The target was the PDZ domain of syntrophin-1 from Caenorhabditis elegans. Its binding site comprised a groove between a strand and a helix, together with neighbouring strands and loops.

Target sequence: TVRVVKYDGNGLGISIKGGRDNNMPIVISKIFKGMAADQAGELFLDDVIISVNGENLLDASHEEAVRALKRAGRVVDLQVQYRR

The starting binder, an antibody Fv: VH: QVQLQESGPGLVKPSQTLSLTCSFSGFSMPKDYYGIGWIRQPSGKGLEWLAHINDEGITFYNPSLKSRLTISKDTSKNQVSLKITSVTAADTAVYFCARNLAFTTYFDSWGQGTLVTVSS VL: DIQMTQSTSSLSASVGDRVTITCRASQSISSNLNWYQQKPGKAVKLLIYWASSLQSGVPSRFSGSGSGTDYTLTISSLQQEDFATYFCQQDLDNPLTFGQGTKLEIK

Here is the predicted structure of the unmutated complex.
């Protein structure tokens, strides 16, 4: 589990791909330099996002994952698994 | 119905500031979690990404042009603007705005583009 | 910066043909690759995202494949409306970069 804290004016700073609707798990596809996820230093490209603040994403559509990440607020607890 | 439309001056003289506006409808940046980016295409050439502002107002710029670019949004008017300072003939292009869903960096809807010519 | 190369700038084909368009990245992009269609004077249209995912409303004759540095867009049975210019775009890293385009023309 990786905890990411967003400060004022600093977004989470990731992109994701995948979802049930694409027969793929939700994975981190991009980490923006200098933003919260990069500063945490514990997230990597192709990590599978298993849950966000306890909300399971293993069977989530892409849009469900977007909404879960947007609902997470300032403190974002990500349960991740290295895909490779 | 999602629509994006670019507007701009058509003709700009060298060294001046180019101002572009993207007006959109059929979605809301904060409610639907969309960002807006700007891409340009010089005549007969490829596409060049310029800048992006996300649904939360965080900005991203192409490093090769960053010193000359400013992107901003006006959520109440459903508009995003781009300014390019100190233009030259190399800035002559068709300018597009396009949207992306939060946490993606592909553009799922584009405007038709607006031609801007930099000429004396 | 990640450079995207479409080695073929122009391709001629007939209605009904199976067409492939290729795109090469200067480094591995792990399927962070999108395909767009452009017709003169028209808005650019997204076809494929994440290398192989079909955008809603795009006909199933379009498909994408590839991994690492090498990617392809395939049109299984070319239709009259498919004559256009096709661009690939990587979204692994900023700046976002596009291939120079492949123009598909009537034979």
């Amino acid at each position: 589990t990786v905890r990411v804290v967003k400060y004022d004016g600093n977004g989470l700073g990731i992109s994701i791909k995948g979802g049930r609707d694409n027969n793929m798990p939700i994975v981190i596809s991009k980490i923006f330099k200098g933003m919260a996820a990069d500063q945490a230093g514990e997230l990597f490209l192709d990590d599978v996002i298993i849950s966000v603040n306890g909300e399971n994403l293993l069977d989530a559509s892409h849009e469900e994952a977007v909404r879960a990440l947007k609902r997470a607020g300032r403190v974002v607890d990500l349960q991740v698994q290295y895909r490779r | 119905q999602v629509q994006l439309q670019e507007s701009g001056p058509g003709l700009v003289k060298p060294s001046q500031t180019l101002s572009l506006t993207c007006s959109f409808s059929g979605f809301s940046m904060p409610k639907d979690y969309y960002g807006i980016g700007w891409i340009r295409q010089p005549s007969g050439k490829g596409l060049e990404w310029l800048a992006h502002i996300n649904d939360e107002g965080i900005t991203f710029y192409n490093p090769s042009l960053k010193s000359r670019l400013t992107i901003s949004k006006d959520t109440s008017k459903n508009q995003v603007s781009l300014k390019i300072t100190s233009v030259t003939a190399a800035d002559t292009a068709v300018y597009f705005c396009a949207r992306n869903l939060a946490f993606t960096t592909y553009f799922d809807s584009w405007g038709q583009g607006t031609l801007v010519t930099v000429s004396s | 910066d990640i450079q995207m190369t479409q080695s073929t700038s122009s391709l001629s084909a007939s209605v009904g043909d199976r067409v492939t368009i290729t795109c090469r990245a200067s480094q591995s992009i792990s399927s962070n690759l999108n395909w767009y269609q452009q017709k003169p004077g028209k808005a650019v249209k997204l076809l494929i995202y994440w290398a192989s995912s079909l955008q809603s409303g795009v006909p199933s004759r379009f498909s994408g494949s590839g991994s690492g540095t090498d990617y392809t867009l395939t049109i299984s049975s070319l239709q009259q409306e498919d004559f256009a210019t096709y661009f690939c775009q990587q979204d692994l890293d900023n700046p976002l970069t596009f291939g120079q385009g492949t123009k598909l023309e009537i034979k």

All structures and binding outcomes described here came from computation, and none was measured. Binder residues carry H: or L: for the heavy or light chain and are numbered sequentially along each. Residues without a prefix, such as H62 or L45, belong to the target.

In the starting model, H:F103 of CDR-H3 lay in the groove against I14, I16, V66, L69 and K70, with a main-chain hydrogen bond to I16. H:Y33, H:D55 and H:E56 gathered around K70, while the light chain reached K17, N22 and K30. Each step altered the template, meaning the best design up to that point.

The first step combined H:Y33K, H:D55L, L:D91G and L:D93S, and was predicted to be very harmful. In the template, H:Y33 of CDR-H1 rested against K70 and H:D55 of CDR-H2 formed a salt bridge with it, while the CDR-L3 aspartates only grazed K30. The variant could not be placed reliably on the target. Removing acids and adding a lysine probably suited this lysine-rich surface poorly, although no single change could be blamed.

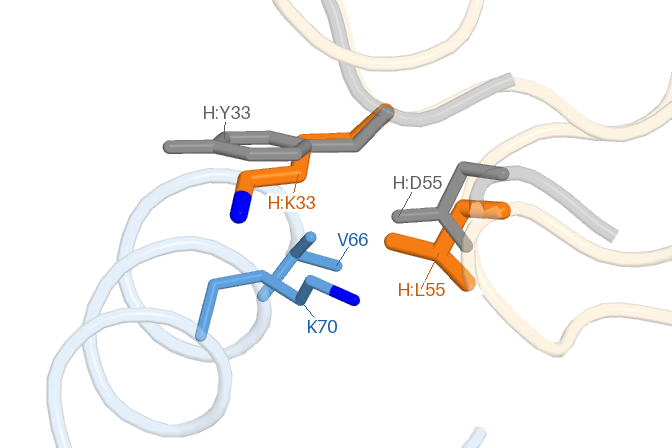
H:Y33K and H:D55L are overlaid on the template's pose near V66 and K70, with old side chains in gray, new ones in orange and target residues in blue. Only one of the repeated predictions is pictured each time, with dashes for its possible hydrogen bonds; the description keeps to bonds found in a majority of the models.

Next came H:T104E with L:N94R, which finished behind in the prediction. H:T104 in CDR-H3 had lightly touched S15 and H62, and L:N94 in CDR-L3 had hydrogen-bonded to K30. The new contacts were uncertain. An arginine beside K30 could have been repelled, but its effect could not be separated from that of the glutamate.

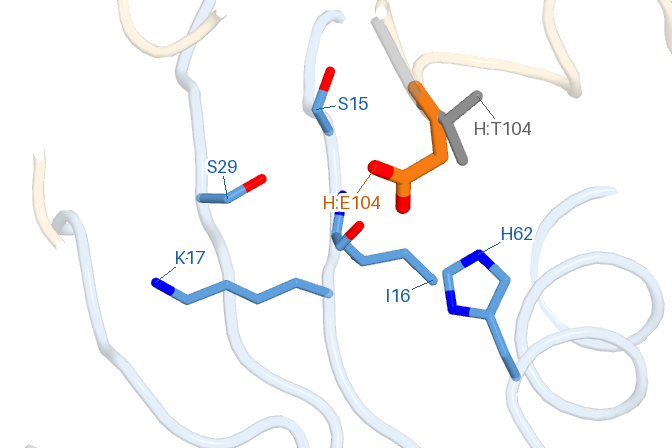
H:T104E is overlaid on the template's pose beside S15, I16, K17, S29 and H62.

With H:D55L and L:L96T, predicted binding was reduced. Leucine could not preserve the salt bridge from H:D55 to K70, whereas L:L96 in CDR-L3 had only marginal contact with K30 to lose. The missing charge was therefore the likelier cause, though there was no dependable model of the complex to check.

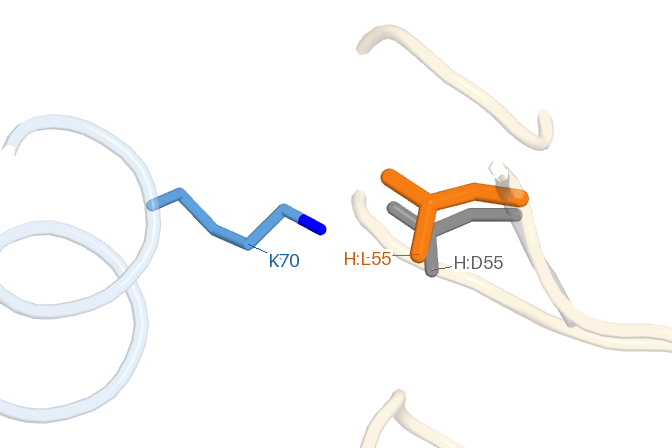
H:D55L is shown next to K70, superimposed on the template's pose.

A variant carrying H:F103Y, L:W50H, L:D91G and L:L92W was expected to be a weaker binder. Tyrosine added a polar hydroxyl to the ring that had occupied the hydrophobic groove. Histidine shrank the CDR-L2 side chain that had covered K17, G18, N22 and H62, and the CDR-L3 changes affected peripheral contacts around K30. Any of these could have mattered, and the variant's position remained unresolved.

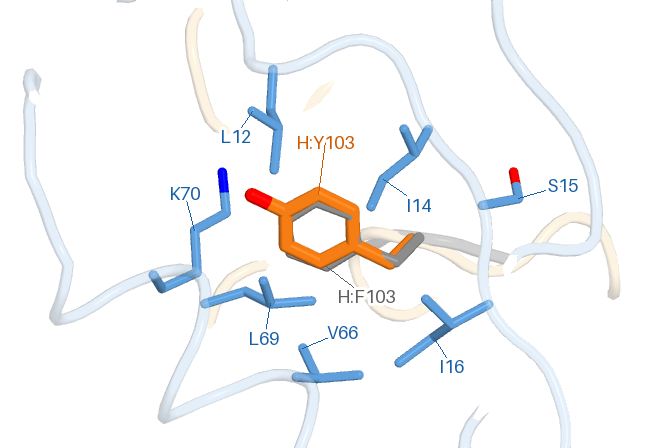
H:F103Y appears among L12, I14, S15, I16, V66, L69 and K70.

The single change L:N94Q came out far ahead in the prediction. Asparagine had hydrogen-bonded to K30, whereas glutamine, the same amide on a longer stem, merely brushed K30 and F32. Elsewhere, H:L101 of CDR-H3 gained packing against V66. The local contacts did not explain so large a gain, though the Fv may have settled better against the helix. This variant became the template.

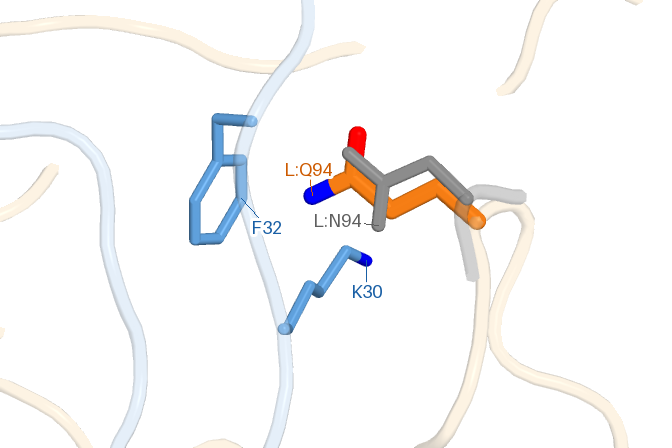
L:N94Q is drawn with K30 and F32.

L:S30R, in CDR-L1, left predicted binding essentially unchanged. Arginine kept serine's backbone hydrogen bond to K17, and added packing on L45 and a salt bridge to D46. It also came close to the positively charged R83, which may have cancelled those gains. The template kept its serine.

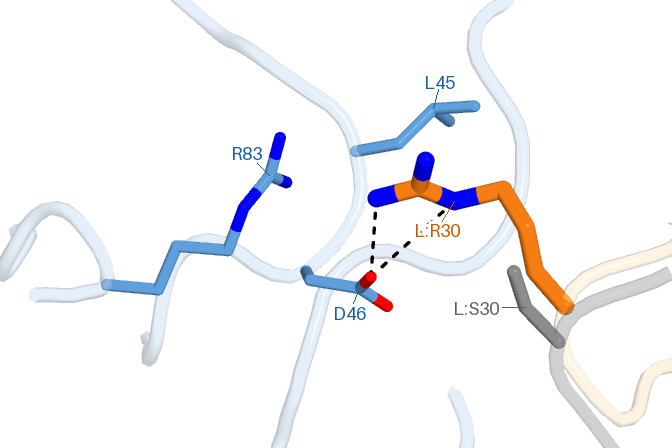
L:S30R is shown beside L45, D46 and R83.

Together, H:Y33R, H:F60I, L:N32L and L:Y49M were predicted to be severely damaging. H:Y33 had leaned on K70, H:F60 of CDR-H2 had lain against F32 and M35, and the framework residue L:Y49 had hydrogen-bonded to N22. L:N32 in CDR-L1 had just reached K17 and S29. No trustworthy arrangement emerged for the variant. Stripping aromatic residues from several parts of the interface plausibly contributed, as might putting a positive charge near K70.

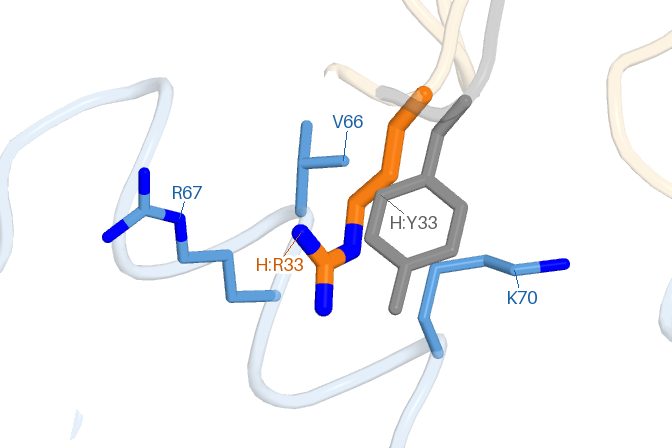
H:Y33R appears with V66, R67 and K70.

When H:T105E was tried alone, predicted binding was greatly reduced. This CDR-H3 threonine had made only glancing contact with S15 and F32, and the glutamate variant had no well-defined placement. Such faint original contacts offered little explanation for the loss.

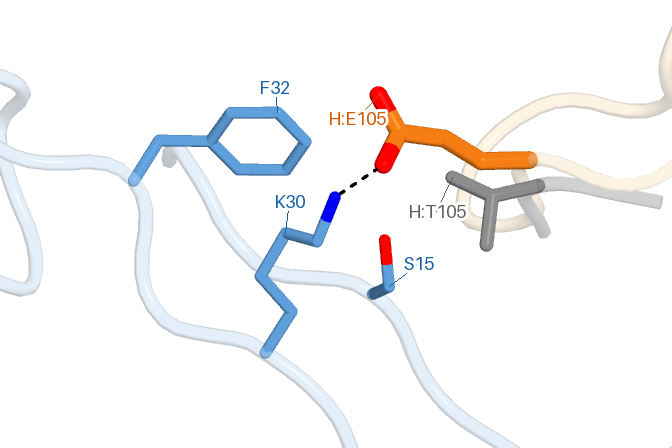
H:T105E is drawn near S15, K30 and F32.

The pairing of H:F60S and H:A102I fell far behind in the prediction. Serine removed the ring that had covered F32 and M35, while isoleucine added bulk where a CDR-H3 alanine had skimmed V66 and K70. Lost hydrophobic packing and crowding against the helix were both reasonable suspects, but no reliable structure was available to distinguish them.

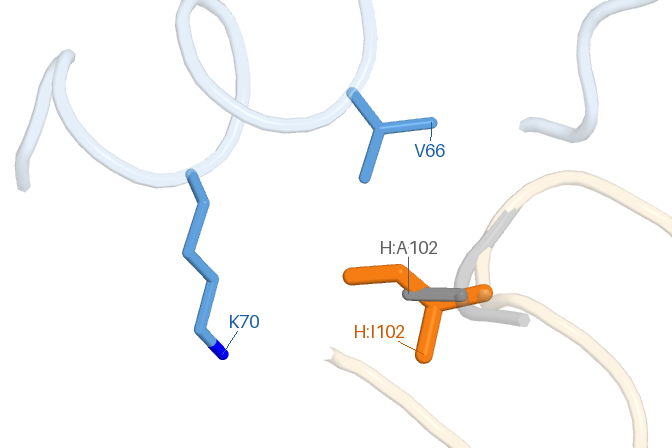
H:A102I is shown with V66 and K70.

The next step joined H:T105E, L:S30R, L:S53N and L:Q94E, and was predicted to be advantageous. H:E105 now packed against K30 and F32, and both it and L:E94 formed salt bridges with K30, replacing faint contacts. L:R30 again reached L45 and D46. In CDR-L2, L:N53 only grazed N22, where serine had made a hydrogen bond. H:Y33 gained packing on V66, while H:T104 eased away from H62 and L:W50 from G18.

All four changes entered the template. Charge pairing around K30 was an attractive explanation, yet H:T105E alone had been predicted to be very harmful, and L:S30R alone merely harmless. The effect of a change apparently depended on its companions, so the credit belonged to the combination.

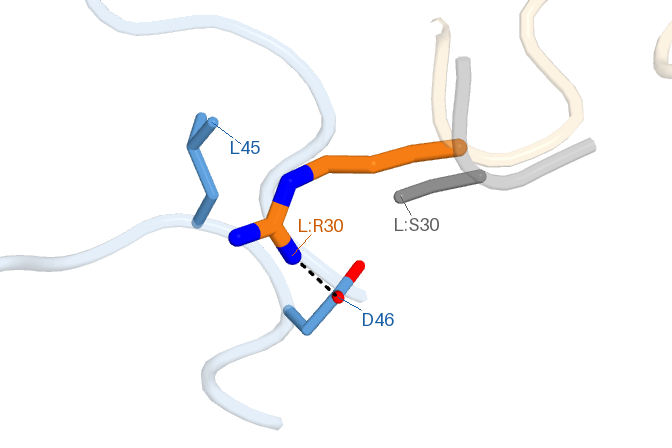
L:S30R is drawn alongside L45 and D46.

With H:P30S and L:E94D, predicted binding was improved. The CDR-H1 position made no persistent target contact as either proline or serine. L:D94 kept the salt bridge to K30 with a shorter side chain, and L:N32 gained hydrogen bonds to K17 and the backbone of S29. The shorter acid may have drawn the light chain closer, or losing proline may have relaxed the heavy-chain loop. Both changes were carried forward.

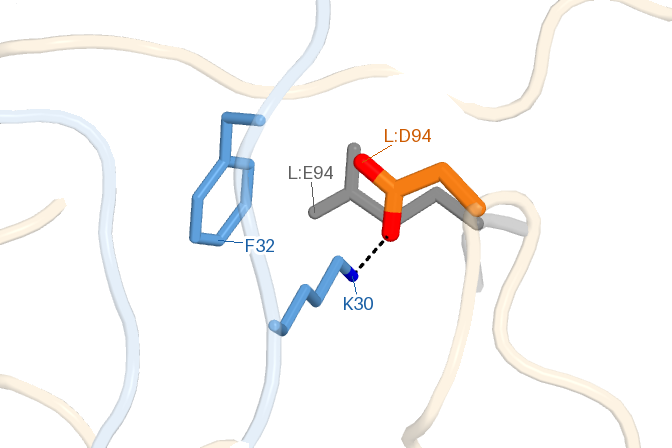
L:E94D appears beside K30 and F32.

H:F103W on its own was predicted to be highly damaging. Tryptophan retained phenylalanine's groove contacts and main-chain hydrogen bond to I16, and even reached L12. However, H:L101 lost its packing against V66. The larger ring may have wedged the loop away from the helix, which would explain why touching more of the groove did not amount to fitting it better.

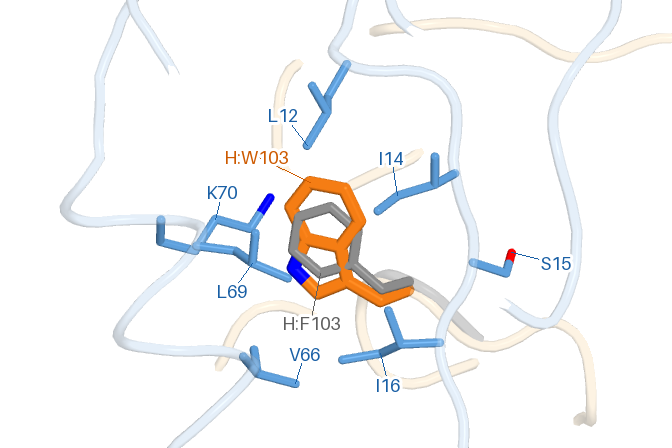
H:F103W is shown among L12, I14, S15, I16, V66, L69 and K70.

Combining L:R30S with L:N32D gave what was expected to be a weaker binder. Serine kept the backbone hydrogen bond to K17 but gave up L45 and D46. L:D32 formed a salt bridge with K17 in place of asparagine's hydrogen bonds to K17 and the S29 backbone. Unlike an amide, a charged carboxylate cannot donate a hydrogen bond, and the new ion pair seemingly did not repay the combined losses.

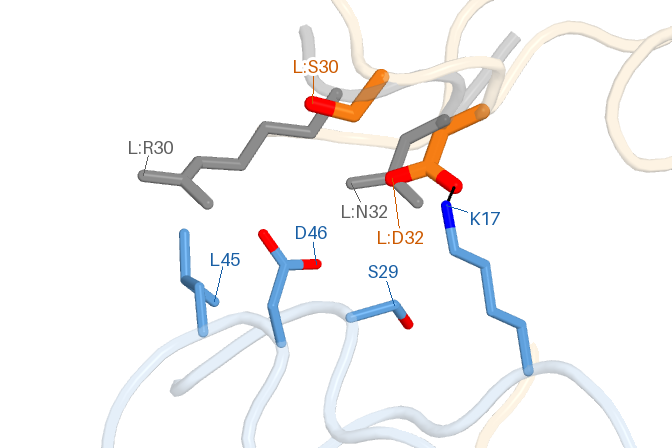
L:R30S and L:N32D are drawn with K17, S29, L45 and D46.

L:R30H came out behind the template in the prediction. Histidine preserved the backbone bond to K17, but exchanged the D46 salt bridge for a hydrogen bond and no longer lay against L45. New packing of H:I58 on N10 and L:L92 on L45 evidently did not compensate. Arginine's reach and charge seemed useful in this template, even though it had offered no predicted advantage over serine in an earlier one.

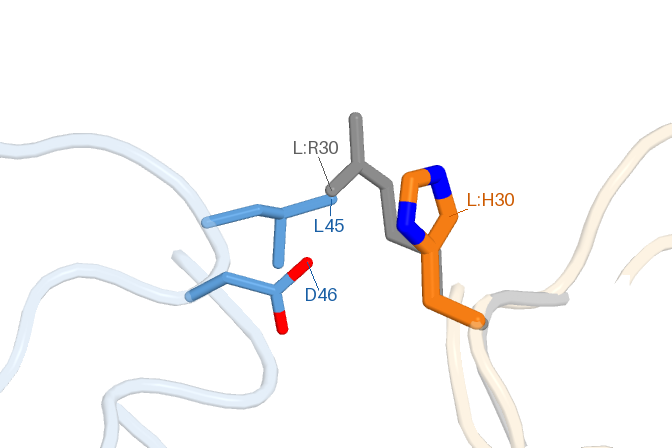
L:R30H is shown next to L45 and D46.

When H:F103W was accompanied by H:T104Y, predicted binding was sharply reduced. Tryptophan again extended to L12. Where threonine had only skirted S15, I16 and H62, tyrosine packed against I16, K17 and H62 and hydrogen-bonded to the G18 backbone. Meanwhile, L:N32 lost its bond to the S29 backbone. Tryptophan was the likelier culprit given its result alone. Tyrosine did not rescue it, and its own effect remained unknown.

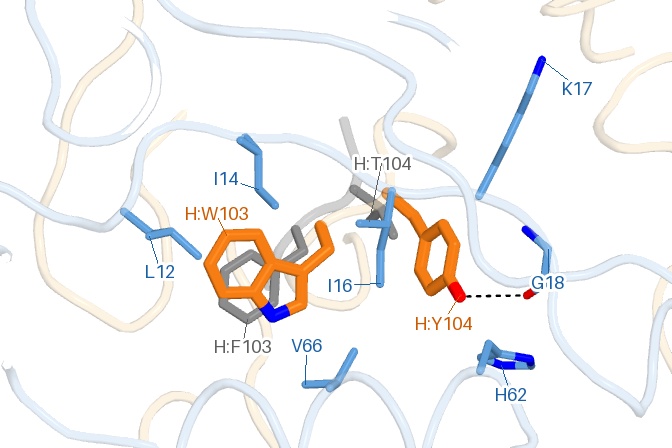
H:F103W and H:T104Y appear with L12, I14, I16, K17, G18, H62 and V66.

The best design overall was the template produced by H:P30S and L:E94D. Relative to the start it carried H:P30S, H:T105E, L:S30R, L:S53N and L:N94D. It was expected to be a much stronger binder, and its interface was modelled with confidence.

Its sequence: VH: QVQLQESGPGLVKPSQTLSLTCSFSGFSMSKDYYGIGWIRQPSGKGLEWLAHINDEGITFYNPSLKSRLTISKDTSKNQVSLKITSVTAADTAVYFCARNLAFTEYFDSWGQGTLVTVSS VL: DIQMTQSTSSLSASVGDRVTITCRASQSIRSNLNWYQQKPGKAVKLLIYWASNLQSGVPSRFSGSGSGTDYTLTISSLQQEDFATYFCQQDLDDPLTFGQGTKLEIK

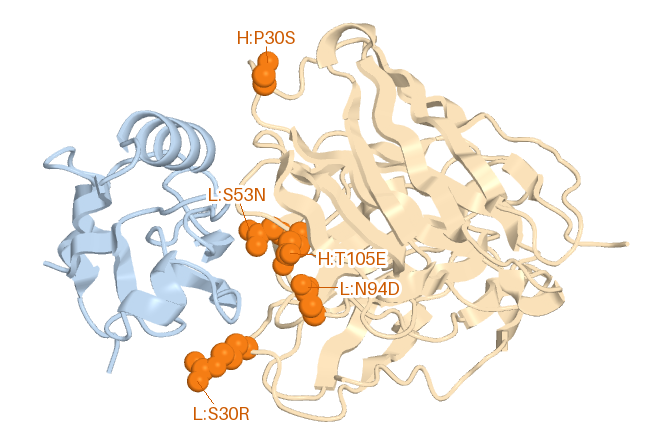
The whole final complex is shown with the target in pale blue, the binder in pale orange and side chains that differ from the start as orange spheres.

Overall, the predictions favored a phenylalanine anchor, H:F103, filling the hydrophobic groove and bonding to the I16 backbone, with H:L101 alongside on V66. They favored keeping the surrounding aromatics, H:Y33 on the helix, H:F60 on F32 and M35, and L:Y49 and L:W50 near N22, although these were only ever changed in groups. At the rim, the preferred design matched the target's charges: H:D55 and H:E56 faced K70, H:E105 and L:D94 faced K30, and L:R30 faced D46. The neutral amide of L:N32 linked K17 and the S29 backbone.

The predictions disfavored tryptophan in the groove, H:T105E without its companion changes, and combinations that removed contacting aromatics, took acids away from the target's lysines or set positive charges beside them. What they favored for this target was a closely fitted hydrophobic centre, bordered by aromatic packing and complementary charges that worked as a set.